User: The target is an anti-sigma factor antagonist.

Target sequence: MHVAQHGQVCLITVRGEMDYDDAEAFQAAWDAADRAALPTTAVDLTQVTFGDSMLLGALLNARRRHEADGRDLILVGPLQPAVTRLLAVTGMHDYFTIADTGPAPIS

Starting minibinder: PSEEEVREFERVREEVRERMVRKWGKELGERIYSAAERALLRSKSVAEAIRKVRESVSDPDIREDMIEIVRAFGAVYRKFLGEAQLPLTDN

Folding the sequences together gives this model.
Amino acid sequence: MHVAQHGQVCLITVRGEMDYDDAEAFQAAWDAADRAALPTTAVDLTQVTFGDSMLLGALLNARRRHEADGRDLILVGPLQPAVTRLLAVTGMHDYFTIADTGPAPIS
Amino acid sequence: PSEEEVREFERVREEVRERMVRKWGKELGERIYSAAERALLRSKSVAEAIRKVRESVSDPDIREDMIEIVRAFGAVYRKFLGEAQLPLTDN
């Protein structure tokens, strides 16, 4: 899990499977984004292969915190099928701004 | 879903996590909770998820806790989705 600043954007990059084992590291990344207080936080989810309710709960909490601070939260896609399914089964896809990075590589 | 349904989902998730951590400790409790949810999210029905848990989990106390978690999350997910988009069933 990686946190970086690119101009006025705080970029959080996540890879692999996201479950409760990653909860503390993910919270630390969100806390770092809050301390940076940049106007936009982007969470790159393009390399996430699985997520559960921990991932969703963290994103919902982050959405609330950014809304309260007047900061923008953007999820970077395209989302992989497991993450798309998580948002679909919970009905929360439209709760987030999702920005695709362009065509996904064809293997 | 409504904001109230989102908060209900979050309450159920946190209640289940806290209950498992209290019973099994943080590390094992969170593993049990996560494994049960993964079994549900990778299954087409609650019954399929329960069958997988019964076939793969030998400790009877852990198995029953995972089944309880699967049922709790299955009920919440079905509540959020319309009938036309039911990715999970009871059967």

Where does the binder sit?

Model: Across target helices and loops, from an acidic patch around Y20, past F50, D52 and S53, to a largely hydrophobic surface including L60, V89 and M92. Every structure and outcome here is a computed prediction, not a laboratory measurement.

User: Does binding rise after the binder change L81G?

Model: Yes, predicted binding rises sharply, making this the current lead. The helix 4 leucine rested against target V89. Glycine only grazes that region, while binder Q85 reaches target A88, suggesting that less bulk allows a better fit.

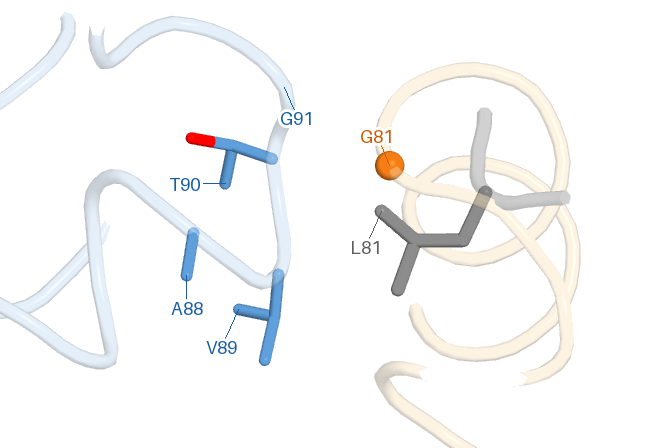
L81G beside target A88, V89, T90 and G91, with the old side chain gray, the new orange and target residues blue. Only one of the repeated predictions is pictured each time, with dashes for its possible hydrogen bonds; the discussion ignores those that don't recur across predictions.

User: Does P1H with R7E, E37L and R42L retain, exceed or fall short of the current lead's binding?

Model: It falls far short in the prediction, with no reliable placement. Binder E37 hydrogen-bonded to target S53, and binder R42 paired with target E17. Leucine side chains can do neither, though no single change can be blamed.

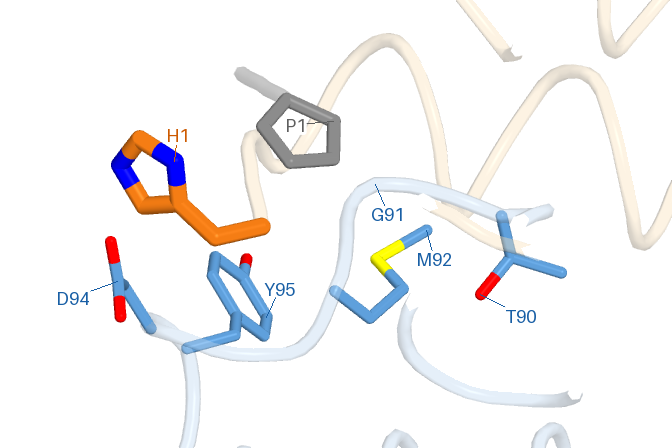
P1H overlaid on the earlier pose, near target G91, M92 and Y95.

User: Is binding enhanced by P1Y, F9N, E30L and R38F together?

Model: No, expected binding is greatly diminished, and the pose is uncertain. Possible costs include binder F9's packing against target L56 and binder R38's salt bridges to target E17 and D19.

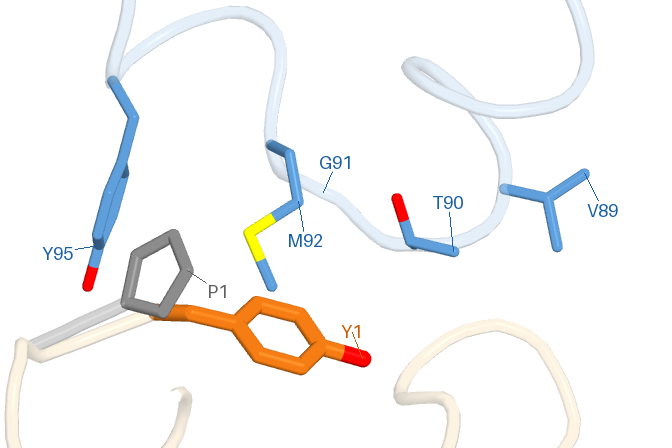
P1Y near target G91, M92 and Y95.

User: True or false: R7D with G81S costs binding.

Model: True, much predicted binding is lost, and no dependable pose emerges. Binder R7 faced the like-charged target R64, so an acid looks reasonable. Serine may crowd the target near V89, but this round cannot separate the changes.

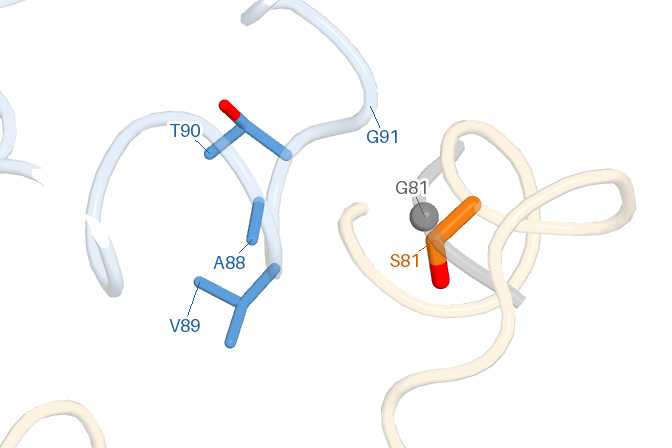
G81S beside target A88, V89, T90 and G91.

User: Any binding penalty from S43A?

Model: None predicted, and no bonus either, so serine stays. This loop position hydrogen-bonds to target R85 through its backbone, which alanine also does.

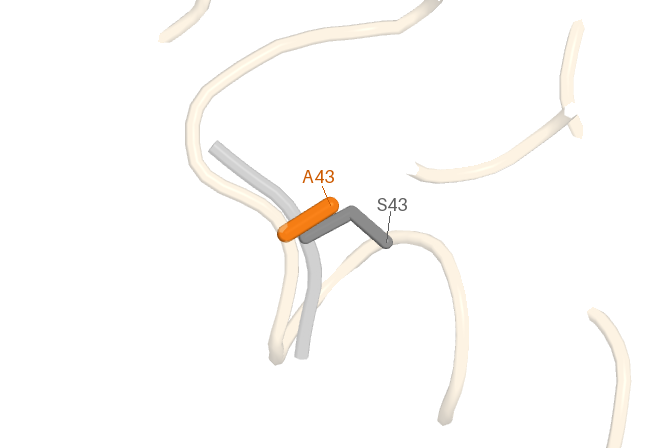
S43A, with no target residue close enough to draw.

User: Does binding rise after P1F?

Model: No, modelled binding falls. Both residues at the binder's tip lie against target G91, M92 and Y95, so the contacts don't explain it.

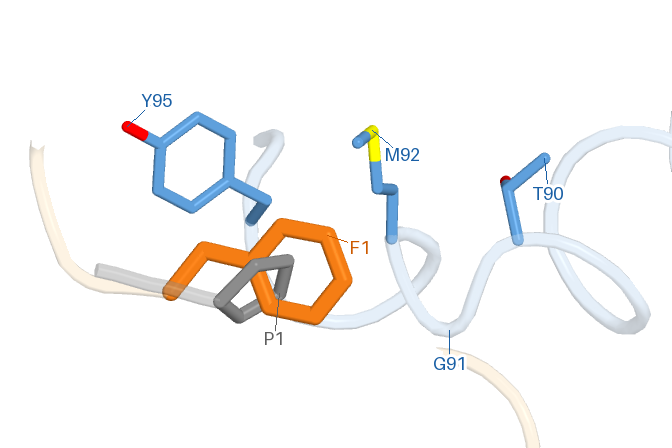
P1F near target G91, M92 and Y95.

User: How does R7K with E37F, L41V and F80G compare with the current lead?

Model: Its computed binding falls far short, without a trustworthy pose. The changes remove binder E37's hydrogen-bonding group, shorten binder L41 beside target F50 and L86, and delete the ring touching target M92. Any could contribute.

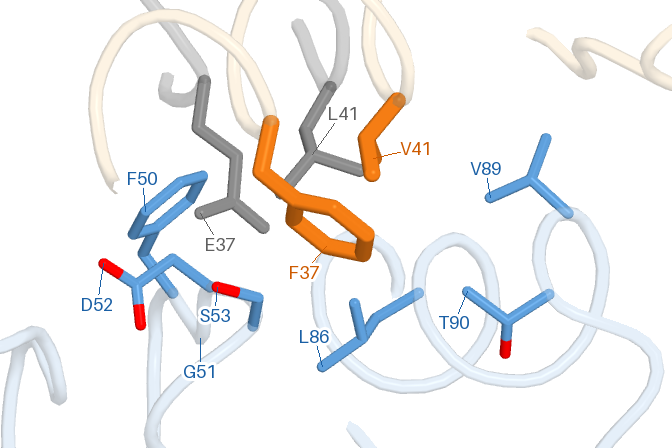
L41V and E37F near target F50, D52, S53 and L86.

User: Is binding enhanced by R13M?

Model: Yes, predicted binding is enhanced, and this becomes the current lead. The helix 1 arginine hydrogen-bonded to target S53, which methionine only brushes. Gains elsewhere may compensate: binder F9 meets target T90, binder E10 meets target L60, and binder K26 hydrogen-bonds to target Y20.

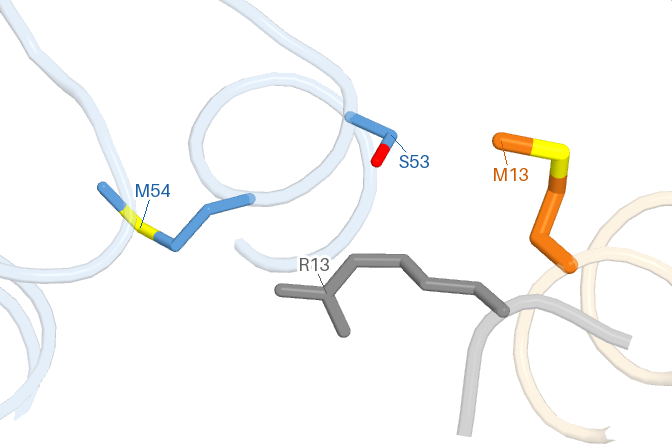
R13M beside target S53 and M54.

User: True or false: E37D costs binding.

Model: False, expected binding is retained, and the current lead stands. The shorter acid on helix 2 packs less but keeps the hydrogen bonds to target S53.

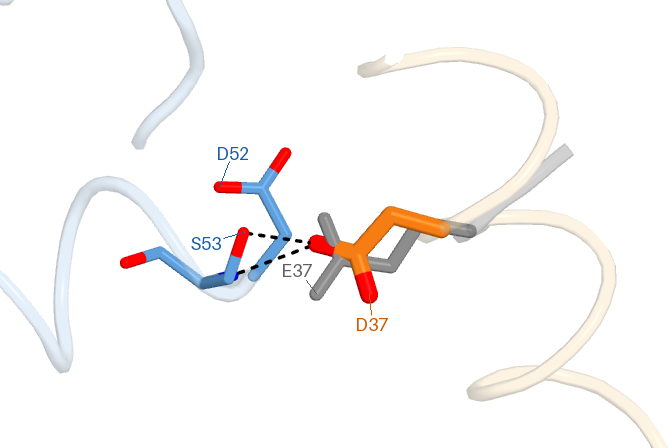
E37D beside target D52 and S53.

User: Any penalty from combining E3F, E30L, E37R and L41Y?

Model: Yes, a large predicted penalty, with no convincing placement. The three acids hydrogen-bonded to target Y95, Y20 and S53, respectively. Losing those bonds, or crowding target F50 with tyrosine, could be responsible.

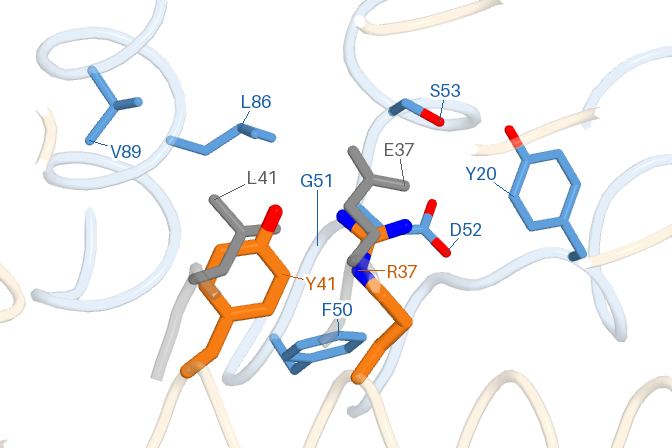
L41Y and E37R near target F50, D52, S53 and L86.

User: Does binding rise after F80H?

Model: No, computed binding stays flat, so phenylalanine remains. Either ring on helix 4 only skims target T90 and G91, which may explain the indifference.

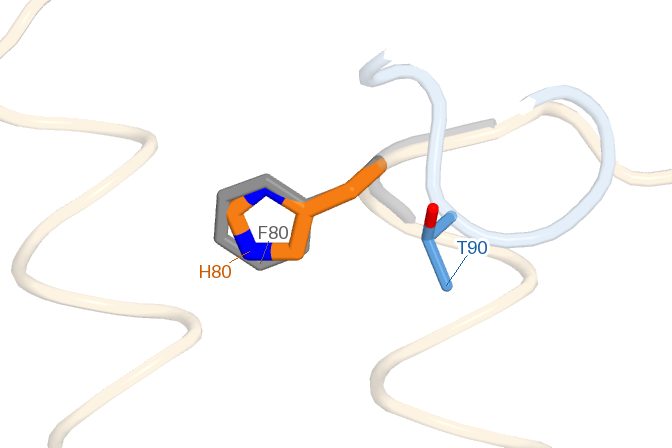
F80H beside target T90.

User: Does R31K with Y33I, E37D and F73Y match, exceed or trail the current lead?

Model: It exceeds it in predicted binding, and all four changes carry forward. Binder K31 gains a salt bridge to target D21, and position 33 trades a hydrogen bond with target S53 for packing against target Y20. Binder D37 keeps its bonds to target S53, which binder Y73 now lightly touches. No change earns sole credit.

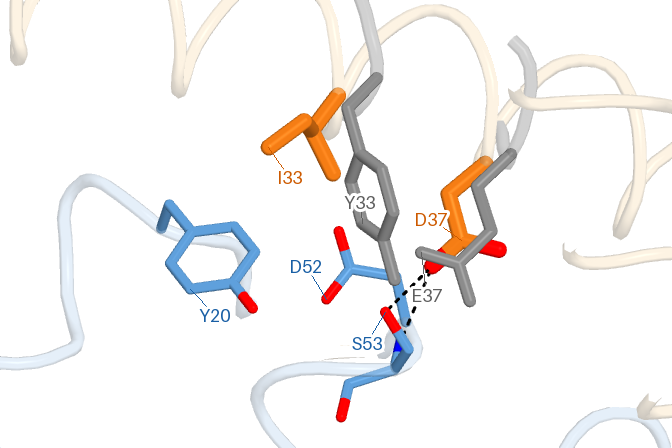
E37D and Y33I near target Y20, D52 and S53.

User: Is binding enhanced by M13R?

Model: No, modelled binding is diminished. Arginine adds hydrogen bonds to target Y20 and S53, but binder F9 loses target T90. The new bonds may not repay the cost of partly burying a charge.

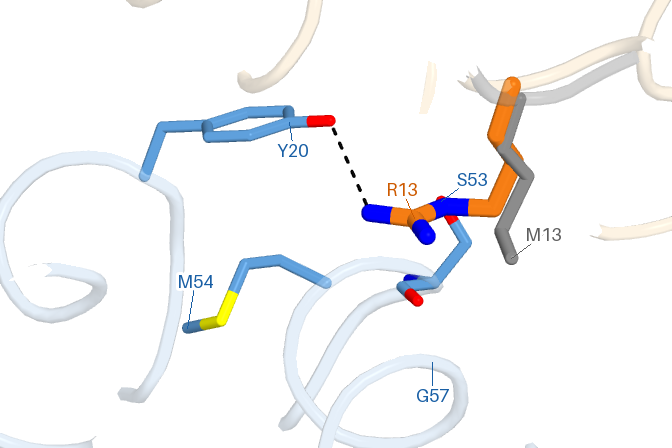
M13R near target Y20, S53 and M54.

User: True or false: F9L with E30M costs binding.

Model: True, predicted binding drops. Binder F9 touched target L56, L60, T90 and M92, whereas leucine reaches only M92. Binder M30 still meets target Y20, but binder K31 loses its salt bridge. Either change could matter.

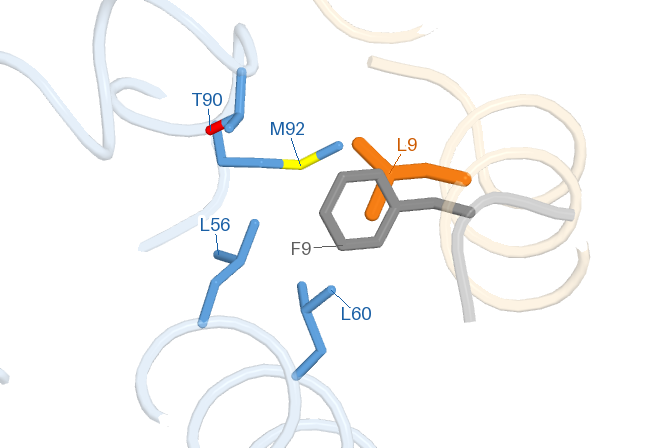
F9L near target L56, L60, T90 and M92.

User: Any penalty from L41W?

Model: Yes, a large one is predicted. The helix 2 leucine fitted against target F50, D52 and L86. Tryptophan touches more, including target V89 and T90, but binder S34 loses its hydrogen bond to target Y20 and binder F9 leaves T90. The bulk may shift the wider interface.

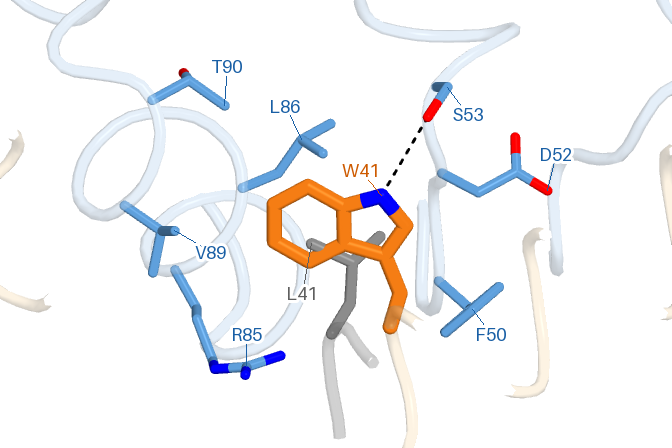
L41W among target F50, D52, L86, V89 and T90.

User: Does binding rise after M13R with F80I?

Model: Yes, computed binding rises, and the pair joins the current lead. Arginine again bonds to target Y20 and S53. Isoleucine settles against target M92, where phenylalanine only skimmed nearby residues, and binder Q85 and L86 reach target A88 and V89. Since M13R alone hurt this same design, F80I appears responsible, at least alongside arginine.

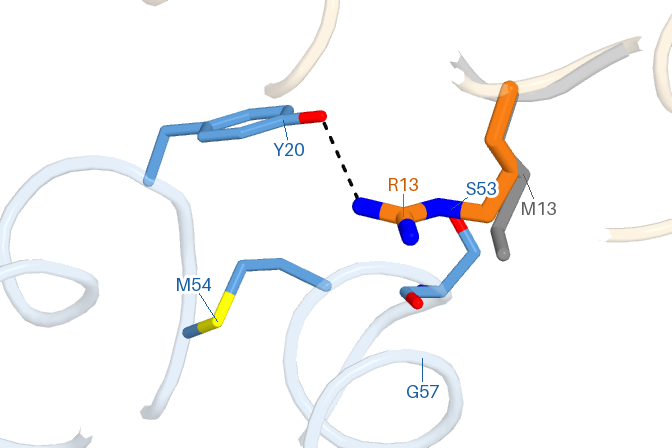
M13R beside target Y20, S53, M54 and G57.

User: Does E30L retain, exceed or fall short of that binding?

Model: It falls far short in the prediction. Both residues lean on target Y20, but binder R13 and R17 lose their contacts with it, and binder K31 loses target D21. The helix 2 glutamate may organize these positive side chains.

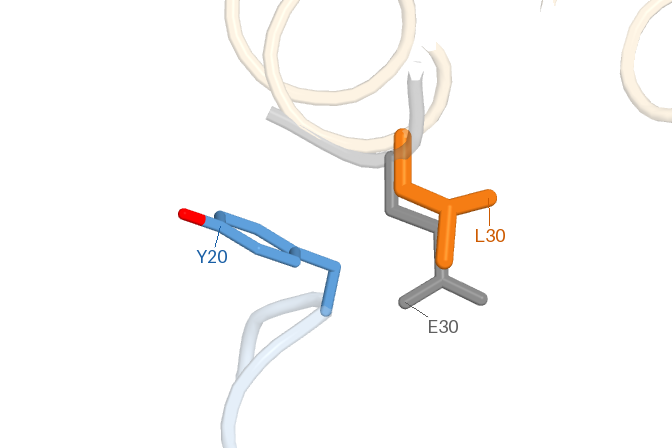
E30L beside target Y20.

User: Is binding enhanced by F9H with R38W?

Model: No, expected binding is greatly diminished. Histidine loses contact with target L60, while tryptophan gains a hydrogen bond to target D52 but forfeits the salt bridges to target E17 and D19. Both losses plausibly contribute.

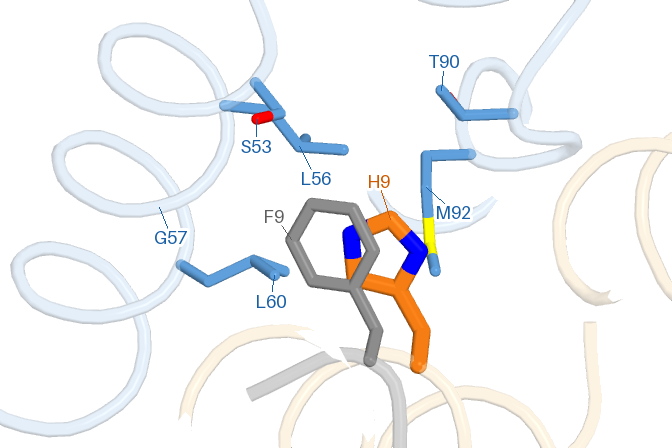
F9H near target L56, L60, T90 and M92.

User: Which design is best overall?

Model: The one from the M13R and F80I round, with a confidently modelled interface and far better predicted binding than the start. Its net changes are R31K, Y33I, E37D, F73Y, F80I and L81G.

Its sequence: PSEEEVREFERVREEVRERMVRKWGKELGEKIISAADRALLRSKSVAEAIRKVRESVSDPDIREDMIEIVRAYGAVYRKIGGEAQLPLTDN

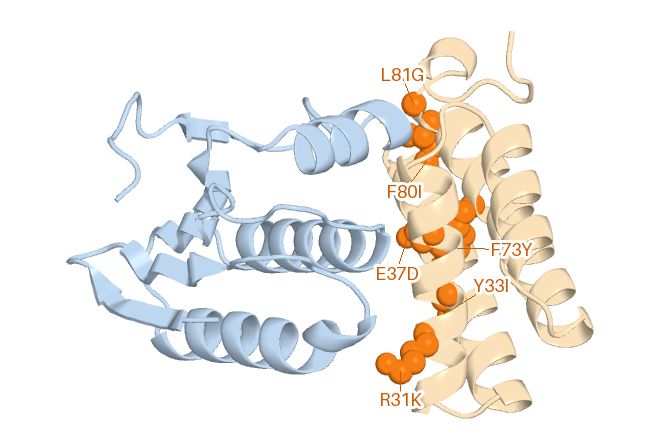
The final complex, with the target pale blue, the binder pale orange and side chains differing from the start as orange spheres.

User: What does this target want from a binder?

Model: Around target V89 and M92, the predictions favor glycine at binder position 81 and isoleucine at 80, with binder P1, V6 and F9 covering the adjoining hydrophobic surface. Centrally, they favor leucine at 41 against target F50 and L86, and accept either acid at 37 for hydrogen bonding to target S53. Methionine beats arginine at 13 when binder F80 is present, but is untested with I80.

At the acidic patch, the favored design pairs binder K26, K31 and R38 with target carboxylates and sets binder E30 and I33 against target Y20. The evidence for binder positions 9, 31, 33 and 38 comes only from combined changes, and positions 6 and 26 are never varied.

The clearest things to avoid in the binder, by these predictions, are leucine at 81 or 30, tryptophan at 41 and phenylalanine at 1.